A binder for this site on a flagellar protein from Insulibacter thermoxylanivorax must lay its helices across β-strands whose surface is chemically mixed. Aliphatic and aromatic side chains lie among acidic and basic ones, so covering the greasy parts also means accommodating nearby charges. No binder described here has been made or tested, and all structures and effects on binding are predictions.

Target sequence: MIGSLLPAIGQMITLQVISADEREASLTFKSRLADEDEQSLWIEAPFDNQGQLKQLYKGNALSISYVTSGVKFYFSTHVTAERKENGIILFAIEKPAQDDITKVQRRAFLRVKAQLEVAATLAGNRRLLAVTEDISGGGLSMIADRDIGLRAGDPLECWVLLPFRNGKIEHIPLKGTVVRSENRDQGPFITIKYTQISEADRQKIVQYCFDRQLELRKT

Starting binder: SVMAELLALIEEATRLVREGRFDEYEAVRDRFKEVVEENYNPKTRKDIREALGMMLDVNIAYEAAKAQ

Here is the predicted structure of the unmutated complex.
């Protein structure tokens, strides 16, 4: 069983600055692995969710995380150098030893973009119909046909219509809790986490997600 | 039409749950699923979504009644 646990060149990573300043330490940034040499990983200047670049300084301690094949990995490191290449700022971080990379044993379910039909009911009498934006074995996001006043923590009973490559349609019953609800131009955007789903039905969703990821790679 | 068939199944399912005829309801639910599978495509998607929501309401009533 041989394989690098390091992120691949071109892979998106998440980082946080390890800092005594709680405001700085609470911020998360995205970056991309641009290059690798014997001692260093080279990353692009990190950016926040507003697209603003984060300046790093030599000696900054960083927590790095990334997802490979549905598994989340973490390591701590520090900035060792900066370089500018074709107008692009890159930062070097010390390459971790393989033993220093932490693998999260949580079952991180693969999440895929998919437009699946959902029928849901709040408290058994407030129906909504929705189409997923993405789905995983642990939750889904969807655009609903109307605003029924959902709030975080609200329980939903759902049927998800799950097609497979062989043309078989599965009606997946599940219960979930609303994590987030926000208005978008297309309608209310709702994220749920599953609270009750049989393991057999969860595995059907997981298999669908795996098949869907392969399908999307071919395009 | 596919929607007419789905609506007929929903009507029958509603009556069976109201009358406590749960094994017969389960057979109608299975037939509903078959009709959906046989007819789901981009042209029918909107109608099938509406029918799915209606049948979910019936199934929730069935679950509540069966648990009594």
């Amino acid at each position: 069983m041989i394989g690098s646990l390091l992120p691949a060149i071109g892979q998106m990573i998440t980082l946080q600055v390890i800092s005594a300043d709680e405001r700085e330490a609470s911020l998360t940034f995205k970056s991309r692995l641009a290059d690798e040499d014997e001692q260093s990983l080279w990353i692009e200047a990190p950016f926040d969710n507003q697209g603003q670049l984060k300046q790093l300084y030599k000696g900054n301690a960083l927590s790095i995380s990334y997802v490979t094949s549905g598994v989340k990995f973490y390591f701590s490191t520090h900035v060792t150098a900066e370089r500018k290449e074709n107008g692009i700022i890159l930062f070097a971080i010390e390459k971790p030893a393989q033993d220093d990379i932490t693998k999260v044993q949580r079952r991180a379910f693969l999440r895929v973009k998919a437009q699946l039909e959902v029928a849901a009911t709040l408290a058994g009498n407030r129906r909504l119909l929705a189409v997923t934006e993405d789905i995983s074995g642990g939750g889904l996001s969807m655009i609903a046909d109307r605003d029924i006043g959902l709030r975080a923590g609200d329980p939903l009973e759902c049927w998800v219509l799950l097609p497979f490559r062989n043309g078989k349609i599965e009606h997946i019953p599940l219960k979930g809790t609303v994590v987030r609800s926000e208005n978008r131009d297309q309608g209310p955007f709702i994220t749920i986490k599953y609270t009750q789903i049989s393991e057999a039905d969860r595995q059907k969703i997981v298999q669908y997600c795996f098949d869907r990821q392969l399908e999307l790679r071919k395009t | 039409s596919v929607m007419a068939e789905l609506l007929a199944l929903i009507e029958e399912a509603t009556r069976l749950v109201r009358e406590g005829r749960f094994d017969e309801y389960e057979a109608v639910r299975d037939r509903f699923k078959e009709v959906v599978e046989e007819n789901y495509n981009p042209k029918t998607r909107k109608d099938i979504r509406e029918a799915l929501g209606m049948m979910l309401d019936v199934n929730i009533a069935y679950e509540a009644a069966k648990a009594q």

The binder has 68 residues, and every residue numbered above 100 belongs to the target. Each design is made from, and compared with, the best so far, called the parent.

## Design 1: Glu5Gln + Leu52Ala

Glu5, in the binder's first helix, has no lasting target contact, while Leu52, in the third, rests on the target's Ala119 and Trp159. The pair of changes is favored by the calculation and becomes the parent. Gln5 also makes no lasting contact, and Ala52 only grazes Ala119, Trp159 and Leu161. Arg45 gains a hydrogen bond to the Gln115 backbone, but the contacts offer no clear explanation, and neither change can yet take credit.

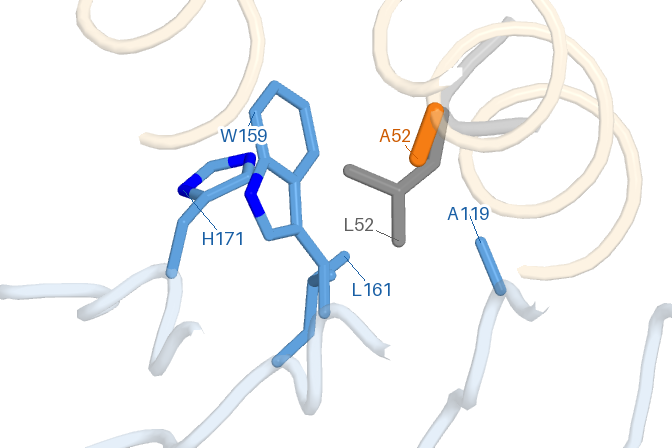
Leu52Ala near Ala119, Trp159 and Leu161, with the old side chain gray, the new one orange and target residues blue. Here and below, any dashes link polar atoms that lie close in one sampled model; the text goes by what most predictions agree on, which may be fewer bonds.

## Design 2: Lys33Met

Lys33, in the second helix, lies against the target's His171. The calculation strongly disfavors methionine here. No reliable bound arrangement emerges, so there are no new contacts to explain why losing the charged tip matters so much.

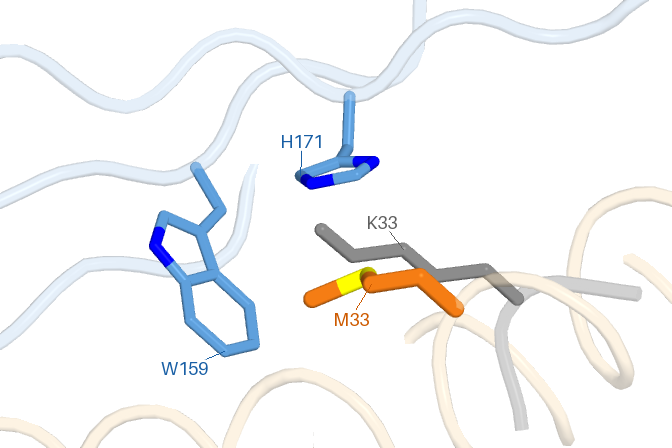
Lys33Met with the target's Trp159 and His171.

## Design 3: Ala52Leu

This change restores leucine where alanine only brushes Ala119, Trp159 and Leu161. It is strongly favored and gives the new parent. Leu52 nestles against these residues, probably filling hydrophobic space that a methyl group leaves empty. The gain in design 1 therefore seems to have come from Gln5, which stays, and in spite of Ala52.

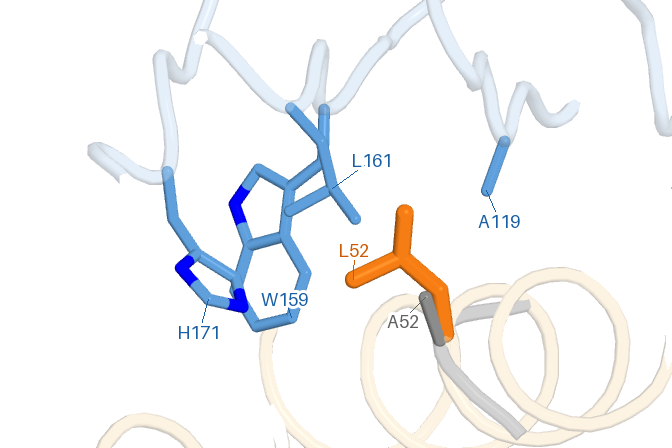
Ala52Leu beside Ala119, Trp159 and Leu161.

## Design 4: Asp57Glu

Asp57, in the third helix, hydrogen-bonds to the target's Thr121 and forms a salt bridge with Arg127. The calculation is indifferent to the longer acid, and the parent stays. Glu57 keeps the salt bridge without the hydrogen bond, suggesting that the charge pair matters more.

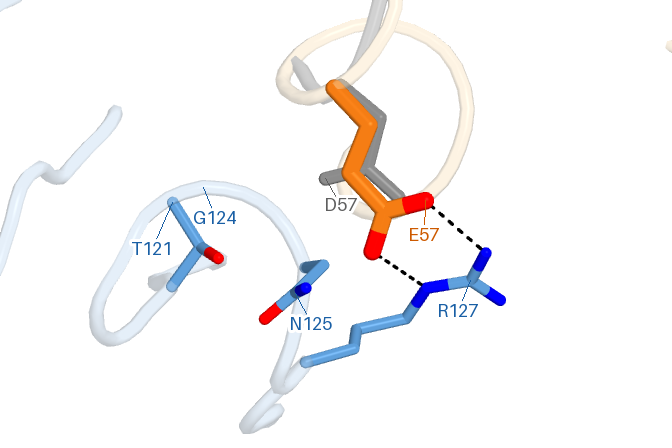
Asp57Glu with Thr121 and Arg127.

## Design 5: Asp57Thr

The same aspartate, partner to Thr121 and Arg127, now becomes a neutral residue. This design is heavily disfavored. Thr57 scarcely reaches Arg127, and the hydrogen bonds from Glu37 and Arg45 to the target's backbone disappear. Since glutamate is tolerated, the missing negative charge is the likely cause.

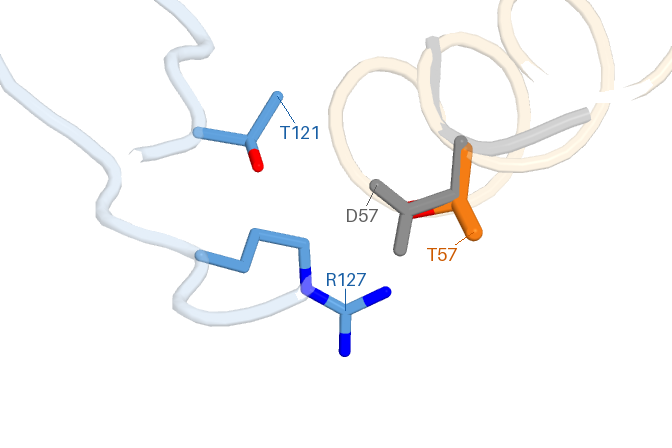
Asp57Thr with Thr121 and Arg127.

## Design 6: Arg49Asp

Arg49, in the third helix, lies along the target's Glu117 and Leu129 and forms a salt bridge with Glu117. Reversing its charge is strongly disfavored by the calculation. The complex cannot be modelled with confidence, plausibly because a short acid would repel Glu117 and cover little of Leu129.

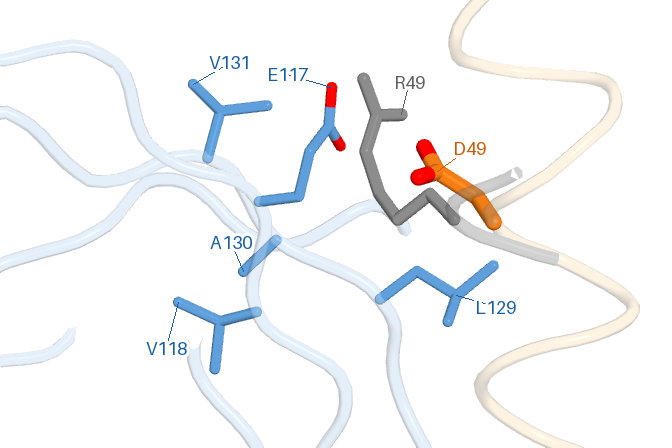
Arg49Asp near Glu117 and Leu129.

## Design 7: Arg49His

Histidine now replaces the arginine that contacts Glu117 and Leu129. The result is neither favored nor disfavored, so Arg49 remains. His49 touches Glu117, Leu129 and Ala130 and hydrogen-bonds to the backbone of Val118 and Ala130. The salt bridge appears replaceable when other polar contacts compensate.

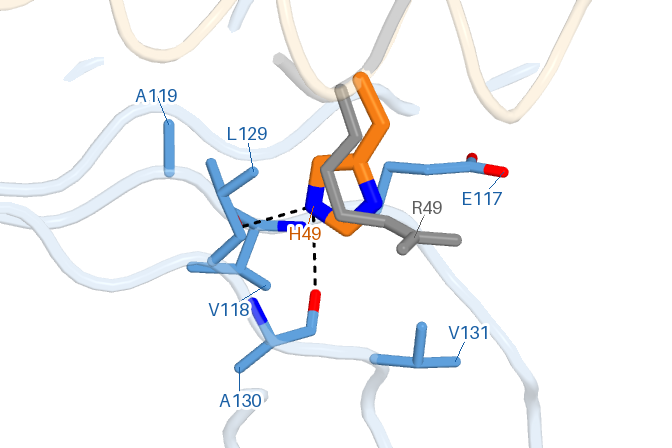
Arg49His among Glu117, Val118, Leu129 and Ala130.

## Design 8: Leu56Ala

Leu56, a turn beyond Leu52, covers the target's Ala119, Ala120 and Trp159. The calculation disfavors shortening it. Ala56 retains only Trp159, probably because it takes a longer side chain to reach down to the target's small alanines.

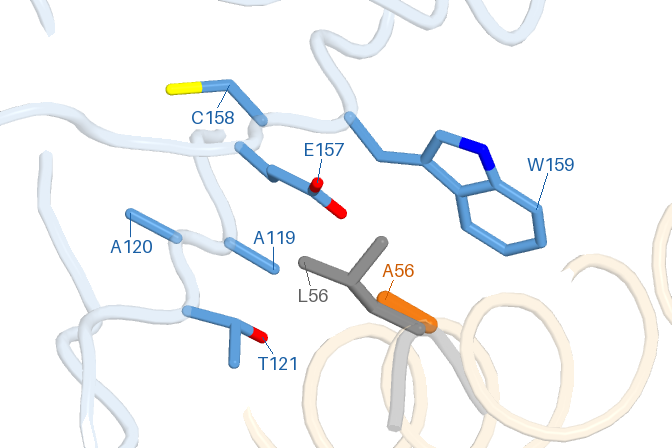
Leu56Ala over Ala119, Ala120 and Trp159.

## Design 9: Phe32Tyr

Phe32, in the second helix, makes only glancing contact with the target's His171. Adding a hydroxyl is favored by the calculation, and this design becomes the parent. Tyr32 leans on His171 and hydrogen-bonds to it, while Arg49 gains Val131 and Leu52 gains Glu117 and Val118. The hydroxyl likely gives the imidazole a polar partner and helps the binder settle more closely.

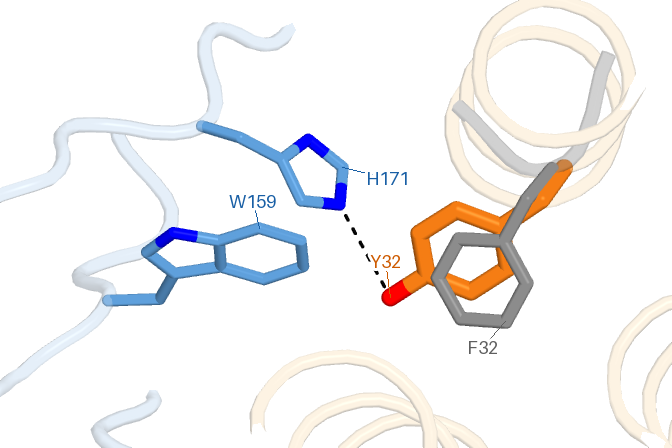
Phe32Tyr beside Trp159 and His171.

## Design 10: Arg45Glu + Met55Ile

In the third helix, Arg45 forms a salt bridge with Glu117 and a hydrogen bond to the Gln115 backbone, while Met55 rests on Trp159. Together the changes are disfavored. Ile55 still touches Trp159, but Glu45 loses arginine's bonds and puts a negative charge near Glu117. Repulsion is the likelier cause, though neither change is tried alone.

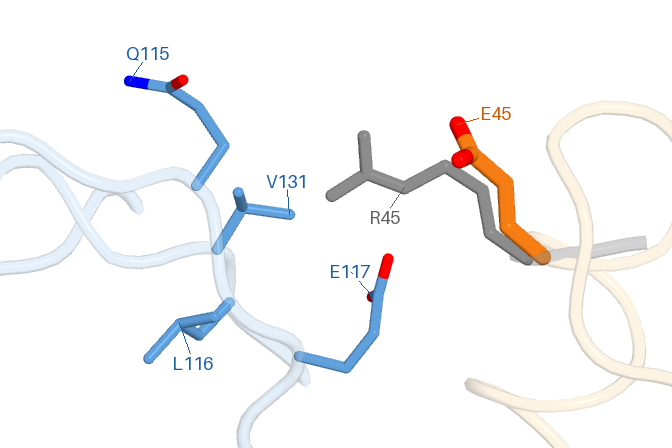
Arg45Glu near Gln115 and Glu117.

## Design 11: Val36Glu

Val36, in the second helix, sits against the target's Leu161 and His171. An acid here is disfavored by the calculation. Glu36 keeps these contacts and hydrogen-bonds to His171, but Tyr32 loses its hold on that histidine. The new bond seems merely to displace an existing one, while bringing charge next to a leucine.

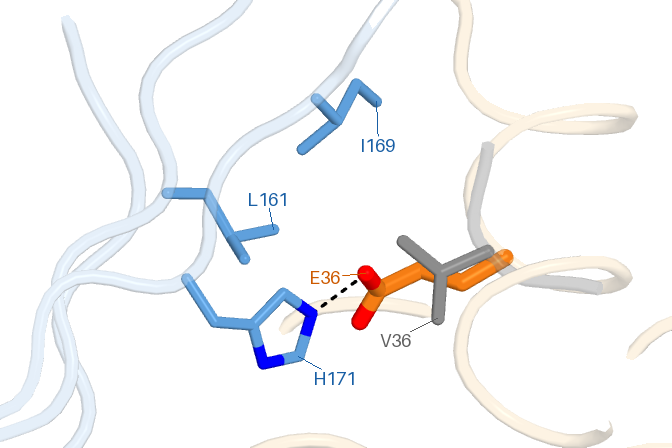
Val36Glu with Leu161, Ile169 and His171.

## Design 12: Arg49Tyr + Leu56Val

The parent's Arg49 spans Glu117, Leu129 and Val131, and Leu56 covers Ala119, Ala120 and Trp159. The calculation strongly disfavors this combination. Tyr49 keeps arginine's neighbors and hydrogen-bonds to the Ala130 backbone but forms no salt bridge, and Val56 loses Ala120. Either could contribute, and the shortening at 56 recalls design 8.

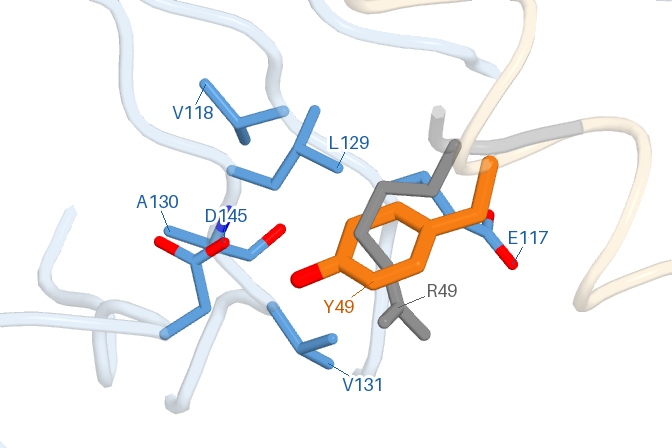
Arg49Tyr among Glu117, Leu129, Ala130 and Val131.

## Design 13: Arg49Asp

This change returns in the parent carrying Tyr32, where Arg49 pairs with Glu117 and touches Leu129 and Val131. It is again disfavored, though less severely. This time the model shows Asp49 against the like-charged Glu117 and away from Leu129 and Val131, supporting the earlier inference.

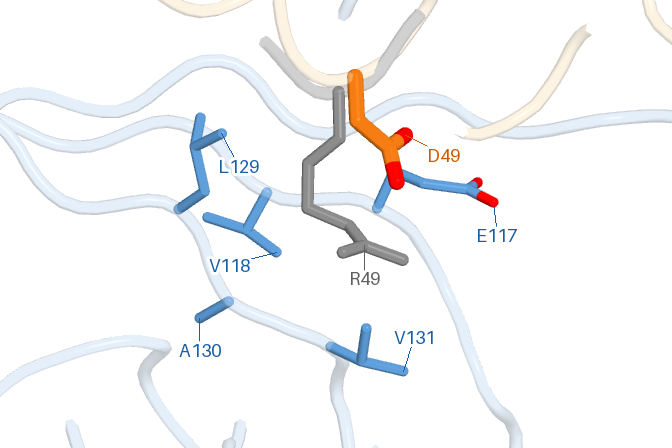
Arg49Asp with Glu117, Leu129 and Val131.

## Design 14: Arg45Asn + Arg49Glu

Both arginines form salt bridges with Glu117, with Arg45 also reaching the Gln115 backbone and Arg49 reaching Leu129 and Val131. Replacing them together is disfavored by the calculation. Asn45 hydrogen-bonds to Glu117, and Glu49 still touches Glu117 and Leu129. A neutral hydrogen bond probably cannot offset the lost charge pairing, although the blame cannot be divided between the changes.

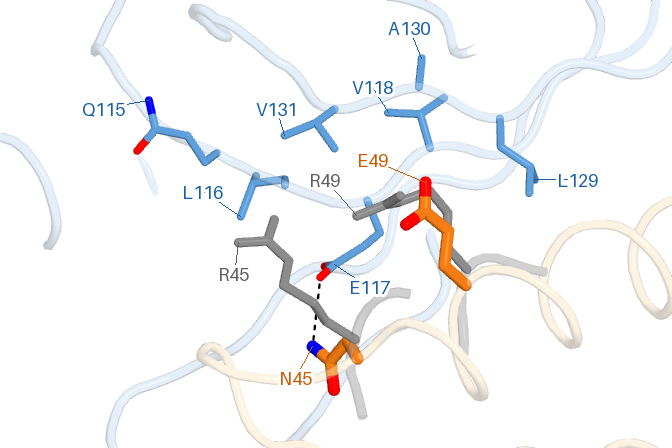
Arg45Asn + Arg49Glu around Gln115, Glu117 and Leu129.

## Design 15: Val36Tyr

An aromatic ring replaces the valine lying against Leu161 and His171. The calculation disfavors it by a wide margin. Tyr36 touches the same residues, but the binder's Glu37 shifts from Lys168 and the Ile169 backbone to His171, and Arg45 loses its bond to Gln115. The ring may be too bulky to fit without displacing its neighbors.

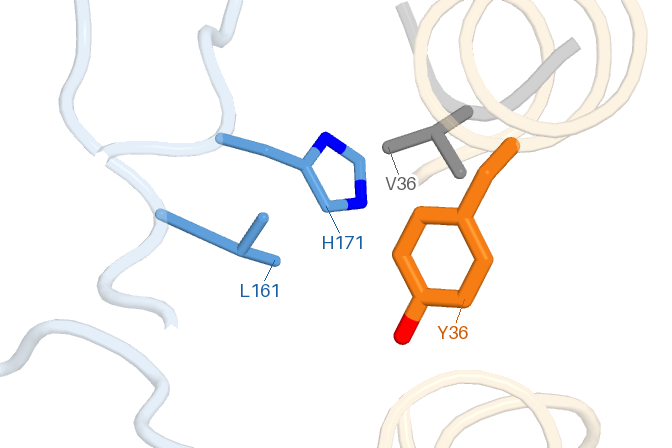
Val36Tyr against Leu161 and His171.

## Design 16: Val36Thr + Leu56Ile

Val36 contacts Leu161 and His171, while Leu56 contacts Ala119, Ala120 and Trp159. These conservative changes are jointly disfavored. Thr36 loses Leu161, Ile56 trades Ala120 for Cys158, and Tyr32 no longer hydrogen-bonds to His171. Added polarity at 36, altered branching at 56, or both may be responsible.

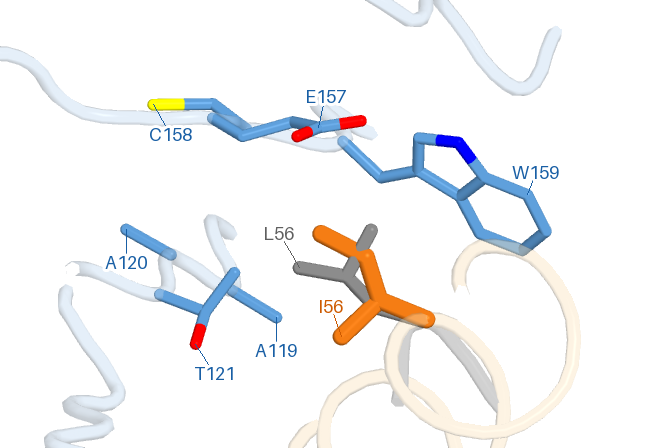
Leu56Ile near Ala119, Ala120, Cys158 and Trp159.

## What the target asks of a binder

The best overall is design 9, which differs from the start by Glu5Gln + Phe32Tyr. The calculation strongly favors it over the starting binder and models its interface with confidence.

Final binder: SVMAQLLALIEEATRLVREGRFDEYEAVRDRYKEVVEENYNPKTRKDIREALGMMLDVNIAYEAAKAQ

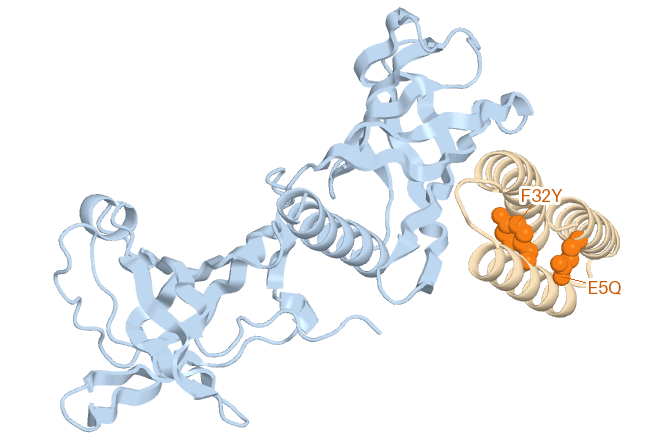
The final complex, with the target pale blue, the binder pale orange and side chains that differ from the start as orange spheres.

The predictions favor a hydrophobic center with leucines at binder positions 52 and 56, covering the target's Ala119 and Trp159. Around His171 they favor tyrosine at 32 as a hydrogen-bond partner, lysine over methionine at 33, and a compact, nonpolar valine at 36, which also meets Leu161.

On either side, they favor complementary charge. An acid at 57, aspartate or glutamate, suits Arg127. Arginines at 45 and 49 suit Glu117, although histidine does about as well at 49. Glu37 and Tyr40 add polar contacts, but their importance is unexplored, and the apparent benefit of Gln5 is unexplained.

The predictions argue against acids facing Glu117, losing the charge at 57, shrinking either central leucine, and bulk or charge at 36. A new hydrogen bond appears most useful when it leaves the existing contacts intact.